Substitutions in a nanobody designed against the antiterminator LoaP

The starting design is a 113-residue nanobody modelled against LoaP from Lachnospiraceae, where it spans a helix and a neighbouring strand region. All structures and binding changes described here are computed, and none is measured.

Target sequence: MWYVMQVVSGQENRTVLLIEKMVSKEIVESCFIPMRRLRKKYQGVWHEVREKLFPGYVFMITDHPQSLYEELKGIPALTKILGRWGEYFTPLSETDVQMIKKLKNKTLDSGISEVEISQIAVEEGEQIKILSGPLKNFKGQIRKINLHKRIAEVEMEFMGSKSVVYLGIEMVDKE

Starting design: EVQLVESGGGVVQPGGSLRLSCVASRIILDGDRMAWYRQTPGNQRDWLATIVDEDLAAYADSVKGRFTVSRDNAKNTVYLQMNSLRPEDTALYYCRDEFILYWGQGTLVTVSS

Backbone model:
Amino acid sequence: MWYVMQVVSGQENRTVLLIEKMVSKEIVESCFIPMRRLRKKYQGVWHEVREKLFPGYVFMITDHPQSLYEELKGIPALTKILGRWGEYFTPLSETDVQMIKKLKNKTLDSGISEVEISQIAVEEGEQIKILSGPLKNFKGQIRKINLHKRIAEVEMEFMGSKSVVYLGIEMVDKE
Amino acid sequence: EVQLVESGGGVVQPGGSLRLSCVASRIILDGDRMAWYRQTPGNQRDWLATIVDEDLAAYADSVKGRFTVSRDNAKNTVYLQMNSLRPEDTALYYCRDEFILYWGQGTLVTVSS
């Protein structure tokens, strides 16, 4: 079952690595931070970057939420970071879980779960075709494609709220 | 331009040690993820270690107990101390900024028997 835990912004990486280091896989199946890959311009040069998709949240998959809770209370470094917020896990609805799964994110060994850049093409009549990547799963939810910023604006509902999430795109050059 | 420069590679005998360095062109802050990877010809890059701050690191099972990642924020430098080297550790070693996803040239480590 999937859960989300709110952490102080900037503590997500420490939280995930501490959990992976100190809590057995029998208690926590997965602990991760959803990230998105984007292209951004720094100092005049385009770079691929990774940004948090849901800042201030750490995601956990467990069949043993009460055992996980007790293990987290026993980790002094986490108790210092989380305070009383680490005492409450919020279960995700099936709808929330399926929306996250539609992102087709890849879990890295370091507790990062990243959403890849989608490949697109501009076809005849200025139509956008999604060639590959997670954006294919959100076609009816795309609000805007910004070719200059290399992002797609996707409307999502998560935890009972509608929001716009930016996902990375790259235009494929003609051969 | 954002860059990562790896150095410290060389030729060593089995059981030997090397210390790799990675100098970043940006300021590395507490909470920033920095990682080491390695690659053999024809294969994907393998994750080896991640460091978040001076005291918090995670390692791949293949290198636990032999490799230690560390960082010196004053020098914008990440280190990989490699001990008890084996011929299978022969590879091109890469440092990676897990925020700005850039691959440098790497540094070659050869463990010859």

Numbering is sequential along each chain rather than by an antibody scheme, and target residues are always labelled as such. CDR2 lies against the helix, with V52 and L56 packing on target R14 and L17, and D53 forming a salt bridge with target R14. In CDR1, R33 hydrogen-bonds to target N13 and S110. CDR3 runs along the strand, where the backbones of F99 and L101 pair with those of target R50 and E48. Each mutant is compared with the parent sequence, meaning the best design up to that point.

For A57T, the model predicts greatly impaired binding. A57, in CDR2, only grazes target K21, and the threonine mutant has no reliable pose. Threonine adds a hydroxyl and a branch near the backbone, but so marginal a contact does not explain the loss. The substitution is not kept.

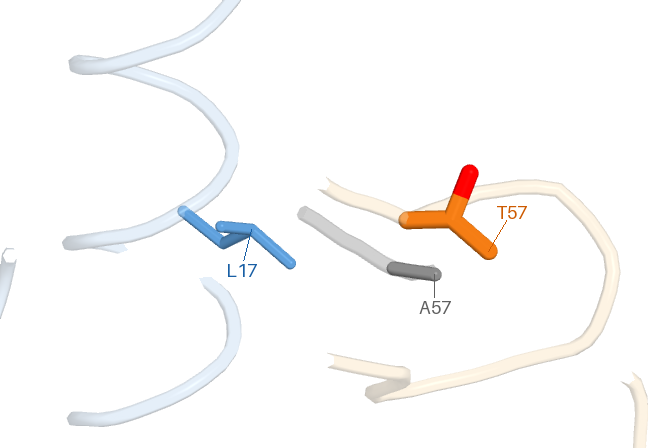
A57T near target L17, with the old side chain in gray, the new one in orange and target residues in blue. In every panel, a dashed line is a polar contact in that particular model; only those that persist from model to model count as bonds in the text.

Incorporating I100L and L101F is expected to reduce affinity sharply. In the parent CDR3, I100 packs against target H47, while L101 lies across target R37, E48, V49 and R50. The model cannot place the mutant with confidence. A rigid phenyl ring may fit this strand surface poorly, although the altered branching at position 100 could equally be responsible. Both are discarded.

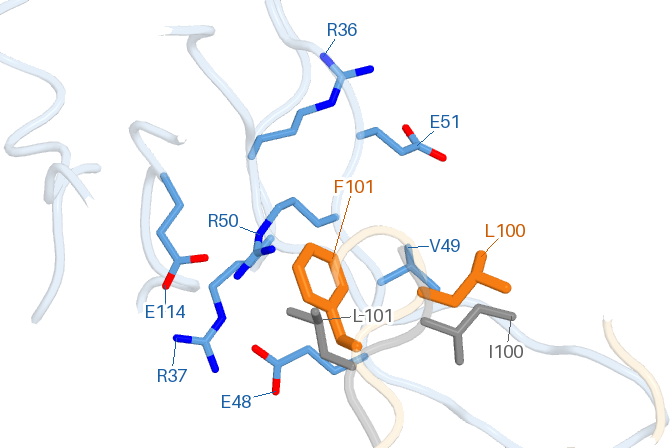
I100L and L101F overlaid on the parent pose, near target R37, E48, V49 and R50.

With R33E and F99N in place, the binder is predicted to fall far short of the parent sequence. R33 hydrogen-bonds to target N13 and S110 and rests on target I112, and F99 packs against target Y42. The mutant shortens and reverses the charge of one side chain and removes the ring of the other, and no dependable pose results. Either loss might suffice, and neither substitution is retained.

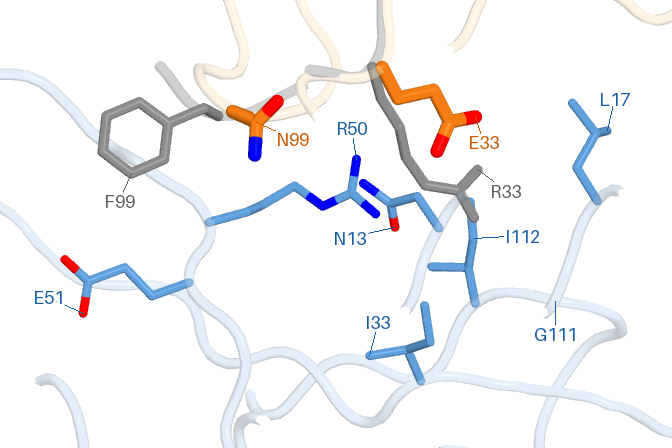
R33E and F99N with target N13, L17, R50, E51 and I112.

Model output for E98Q with F99D indicates severely impaired binding. Glutamine cannot reproduce the salt bridge from E98 to target R50, and aspartate offers no ring to lay against target Y42. The pose becomes uncertain, so moving the negative charge one position along CDR3 apparently does not compensate. The parent is unchanged.

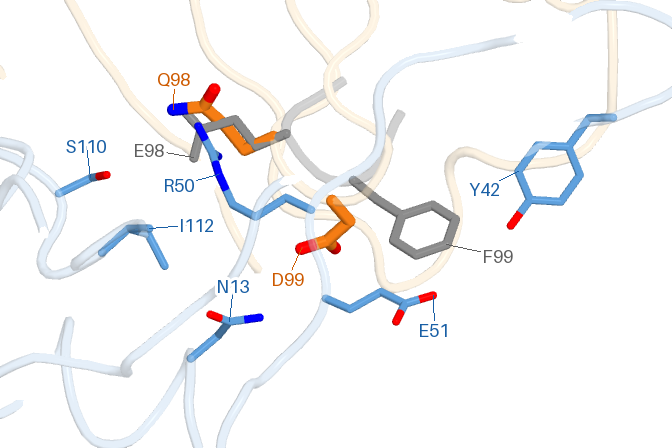
E98Q and F99D overlaid on the parent pose, near target N13, Y42, R50 and E51.

Incorporating A57T and F99Y together is predicted to boost affinity. Where F99 simply packs on target Y42, Y99 hydrogen-bonds to it and packs against target V49 and E51, keeping the backbone pairing with target R50. T57 gains a backbone hydrogen bond to target K21. Elsewhere, salt bridges form from D55 to target R14 and from R33 to target E20, while R33 gives up its hydrogen bond to target N13, its bond to the backbone of target S110 and its packing on target I112.

Tyrosine plausibly suits this site by combining a ring with a polar tip. Because A57T alone fares poorly, F99Y appears to matter, but it is not tested alone and the two may cooperate. Both enter the parent sequence.

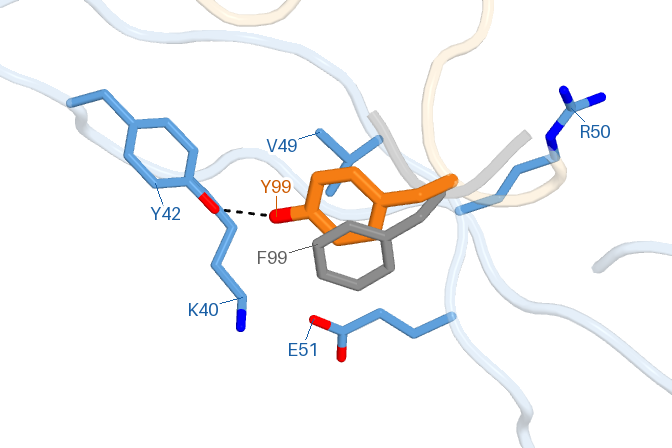
F99Y with target K40, Y42, V49, R50 and E51.

With T50S and Y99W in place, the binder appears much weaker than the parent in the model. Serine removes a methyl group from T50, which packs on target L17 from CDR2. Tryptophan is bulkier than Y99 and lacks its hydroxyl for bonding to target Y42. No convincing pose emerges, and the two effects cannot be separated. The pair is dropped.

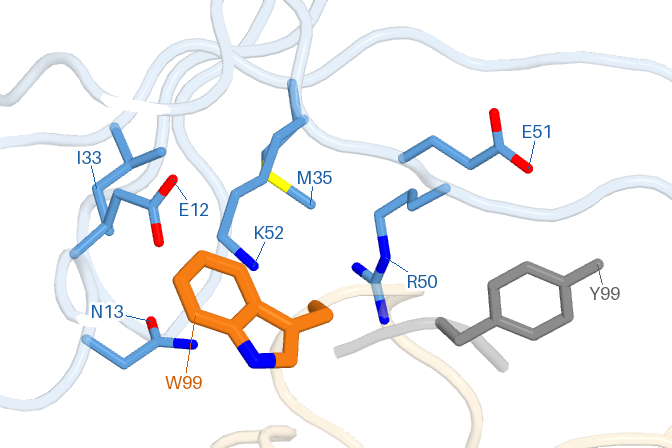
Y99W overlaid on the parent pose, near target N13, M35, R50, E51 and K52.

The model output for Y99N is a large loss of binding, again without a settled pose. Asparagine can form hydrogen bonds, but it is probably too short to replace the reach of tyrosine to target Y42 or its packing on target V49 and E51. Polarity alone seems insufficient here, and Y99 stays.

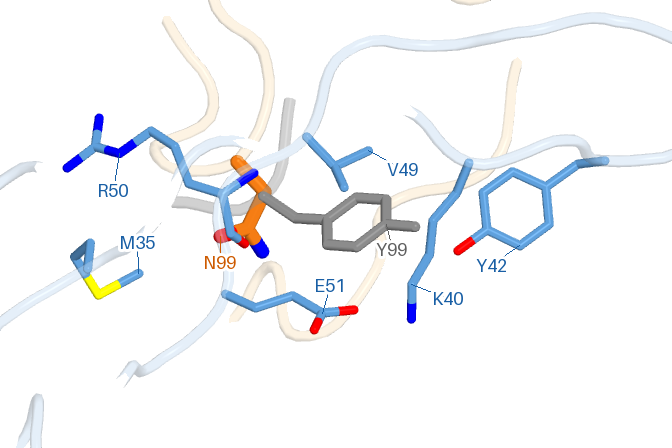
Y99N with target M35, Y42, V49, R50 and E51.

Incorporating R96Y is expected to lower affinity substantially. R96, at the base of CDR3, sits close to target R50, so removing its positive charge might be thought to relieve repulsion. The tyrosine mutant nevertheless has no reliable pose. The contacts do not account for this, though R96 might support the shape of its own loop. Arginine is retained.

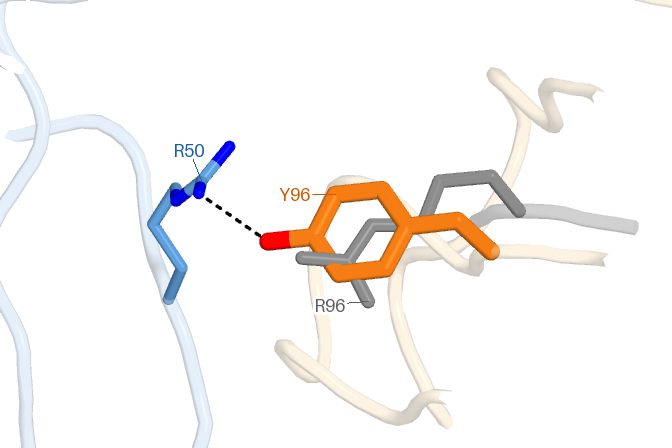
R96Y beside target R50.

Carrying R33E and L56Y, the binder is predicted to underperform the parent by a wide margin. R33 now forms a salt bridge with target E20, so glutamate would replace an attraction with like charges. Tyrosine at position 56 puts a larger, partly polar ring where leucine fits against target R14, L17 and L18. Either could explain why the model finds no secure pose, and neither is adopted.

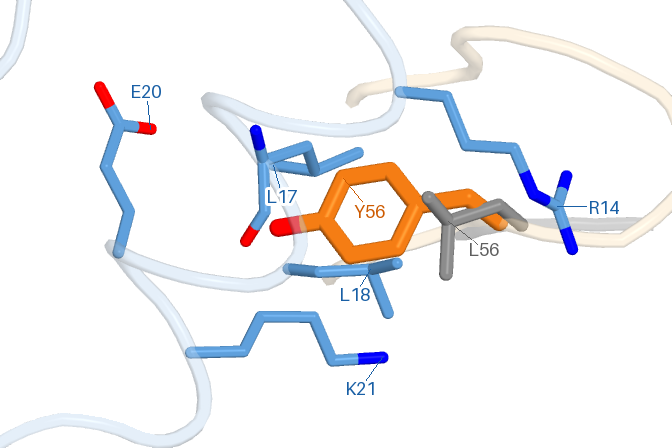
L56Y overlaid on the parent pose, near target R14, L17, L18, E20 and K21.

For T50I, the model reports strongly impaired binding. T50 packs against target L17, whereas the larger isoleucine makes only glancing contact, and the salt bridge from R33 to target E20 disappears. The added bulk may disturb the local fit, so a more hydrophobic residue does not necessarily pack better. Threonine remains.

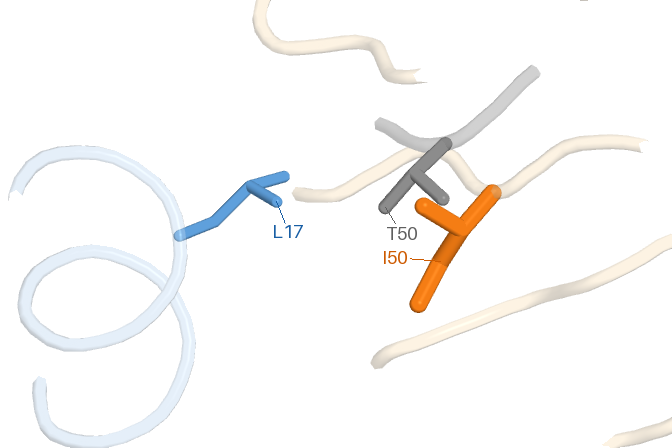
T50I beside target L17.

Incorporating D30F is predicted to raise affinity. Neither aspartate nor phenylalanine at this CDR1 position touches the target consistently, but the pose shifts. I28 comes to pack on target Y42, and R33 recovers hydrogen bonds to target N13 and the backbone of target S110. V2 loses its packing on target Y42 and H47, and G31 its backbone bond to target N13. The benefit is presumably indirect, perhaps through the conformation of CDR1. D30F joins the parent sequence.

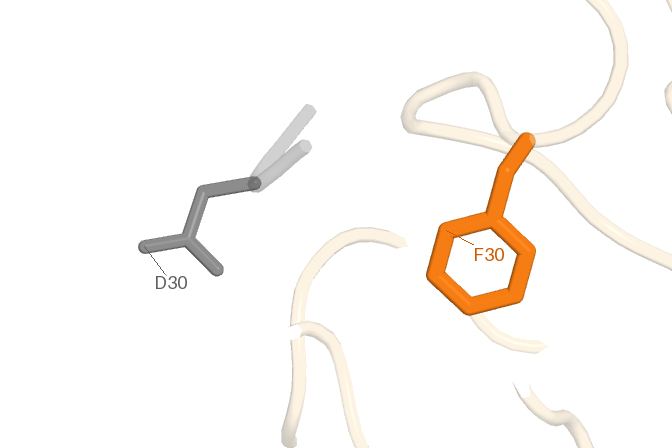
D30F with the parent overlaid on the mutant pose, and no target residue near enough to draw.

With L56D in place, predicted binding falls far below that of the parent. L56 packs against target R14, L17 and L18, and the aspartate mutant cannot be positioned reliably. Although target R14 offers a positive charge, a short carboxylate is probably a poor cover for the two target leucines. L56 is kept.

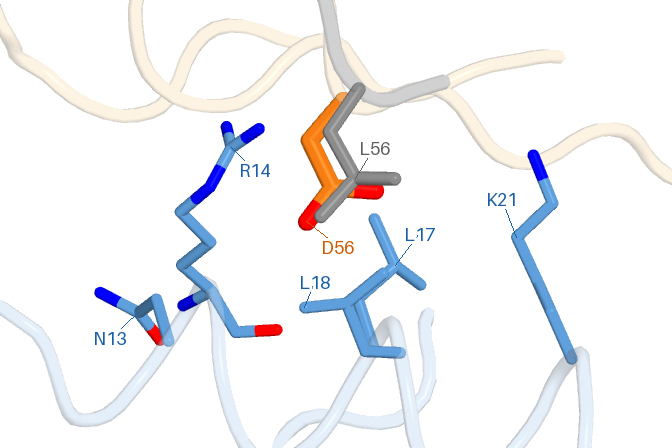
L56D overlaid on the parent pose, near target N13, R14, L17, L18 and K21.

Model output for T50I with L56Y shows heavily impaired binding and no trustworthy pose. In the current parent, T50 just brushes target S110, while L56 still lies on target R14, L17 and L18. Both replacements add bulk to CDR2. Since T50I is already unfavorable alone in an earlier parent, the result says little about tyrosine itself. Neither is carried forward.

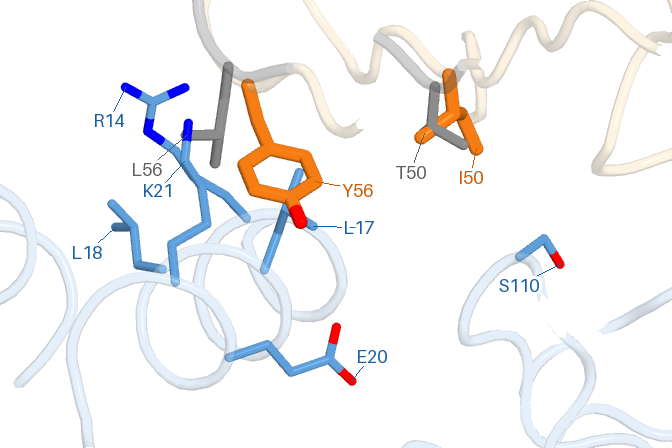
T50I and L56Y overlaid on the parent pose, near target R14, L17, L18, K21 and S110.

Incorporating L101V is expected to improve affinity. Valine keeps the packing on target E48, V49 and R50 and adds target R37, although the backbone pairing with target E48 is lost as the pose shifts. At the N terminus, E1 gains a salt bridge with target R39 and a hydrogen bond to the backbone of target E48, and V2 returns to target H47. R33 loses its hydrogen bond to target N13, and framework W47 leaves target D109. The smaller side chain may let the binder settle more favorably against the strand. L101V becomes part of the parent sequence.

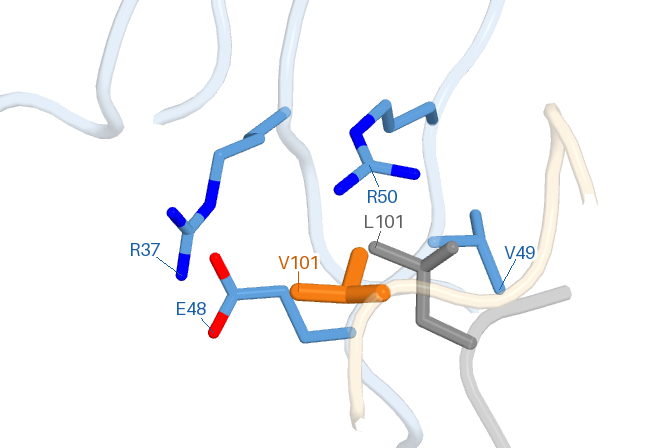
L101V with target R37, E48, V49 and R50.

With L29I in place, the binder appears, by prediction, far weaker than the parent. Neither side chain makes a lasting target contact, so the interface offers no explanation. Moving the branch closer to the backbone might alter the shape of CDR1. L29 is retained.

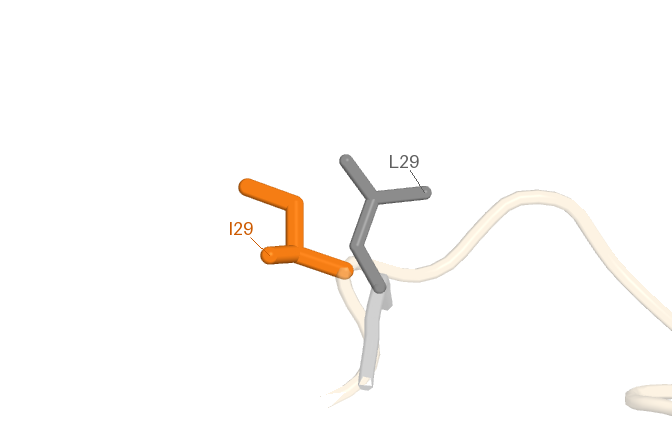
L29I, with no target residue near enough to draw.

The best design overall carries D30F, A57T, F99Y and L101V. It is predicted to bind far better than the starting design, and its interface is modelled with confidence.

Final design: EVQLVESGGGVVQPGGSLRLSCVASRIILFGDRMAWYRQTPGNQRDWLATIVDEDLTAYADSVKGRFTVSRDNAKNTVYLQMNSLRPEDTALYYCRDEYIVYWGQGTLVTVSS

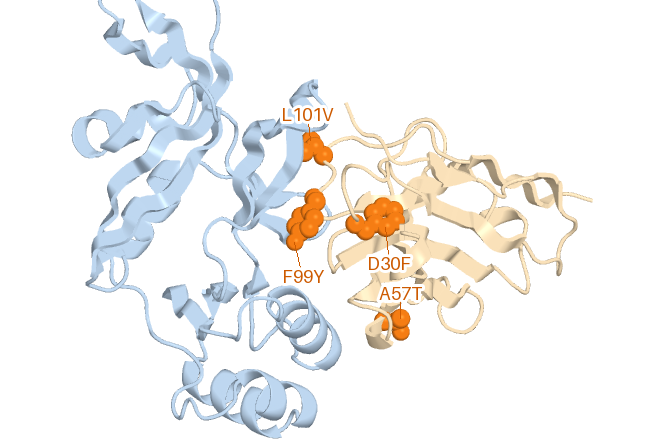
The final complex, with the target in pale blue, the binder in pale orange and side chains that differ from the start as orange spheres.

On the target helix, the predictions favor aliphatic packing bordered by complementary charges. V52 and L56 cover the patch around target L17, supported by a small threonine at position 50. D53 and D55 pair with target R14, R33 pairs with target E20, and the backbone of T57 bonds to target K21. Aspartate at 56 and isoleucine at 50 are disfavored, while glutamate at 33 and tyrosine at 56 are suspect but are tested only in combinations.

On the target strand, the predictions favor CDR3 backbone hydrogen bonds around target R50, a compact hydrophobic residue at 101 against target R37 and E48 to R50, and an acidic N-terminal residue near target R39. Position 99 does best with tyrosine, here accompanied by T57. In the final pose its ring packs on target M35, while I28 covers target Y42 and H47. Short polar residues at 99 are best avoided, as is replacing R96 with tyrosine merely to remove a like charge. Finally, the predictions favor leucine at 29 and phenylalanine at 30, which suggests that loop residues can shape this interface without steadily touching the target.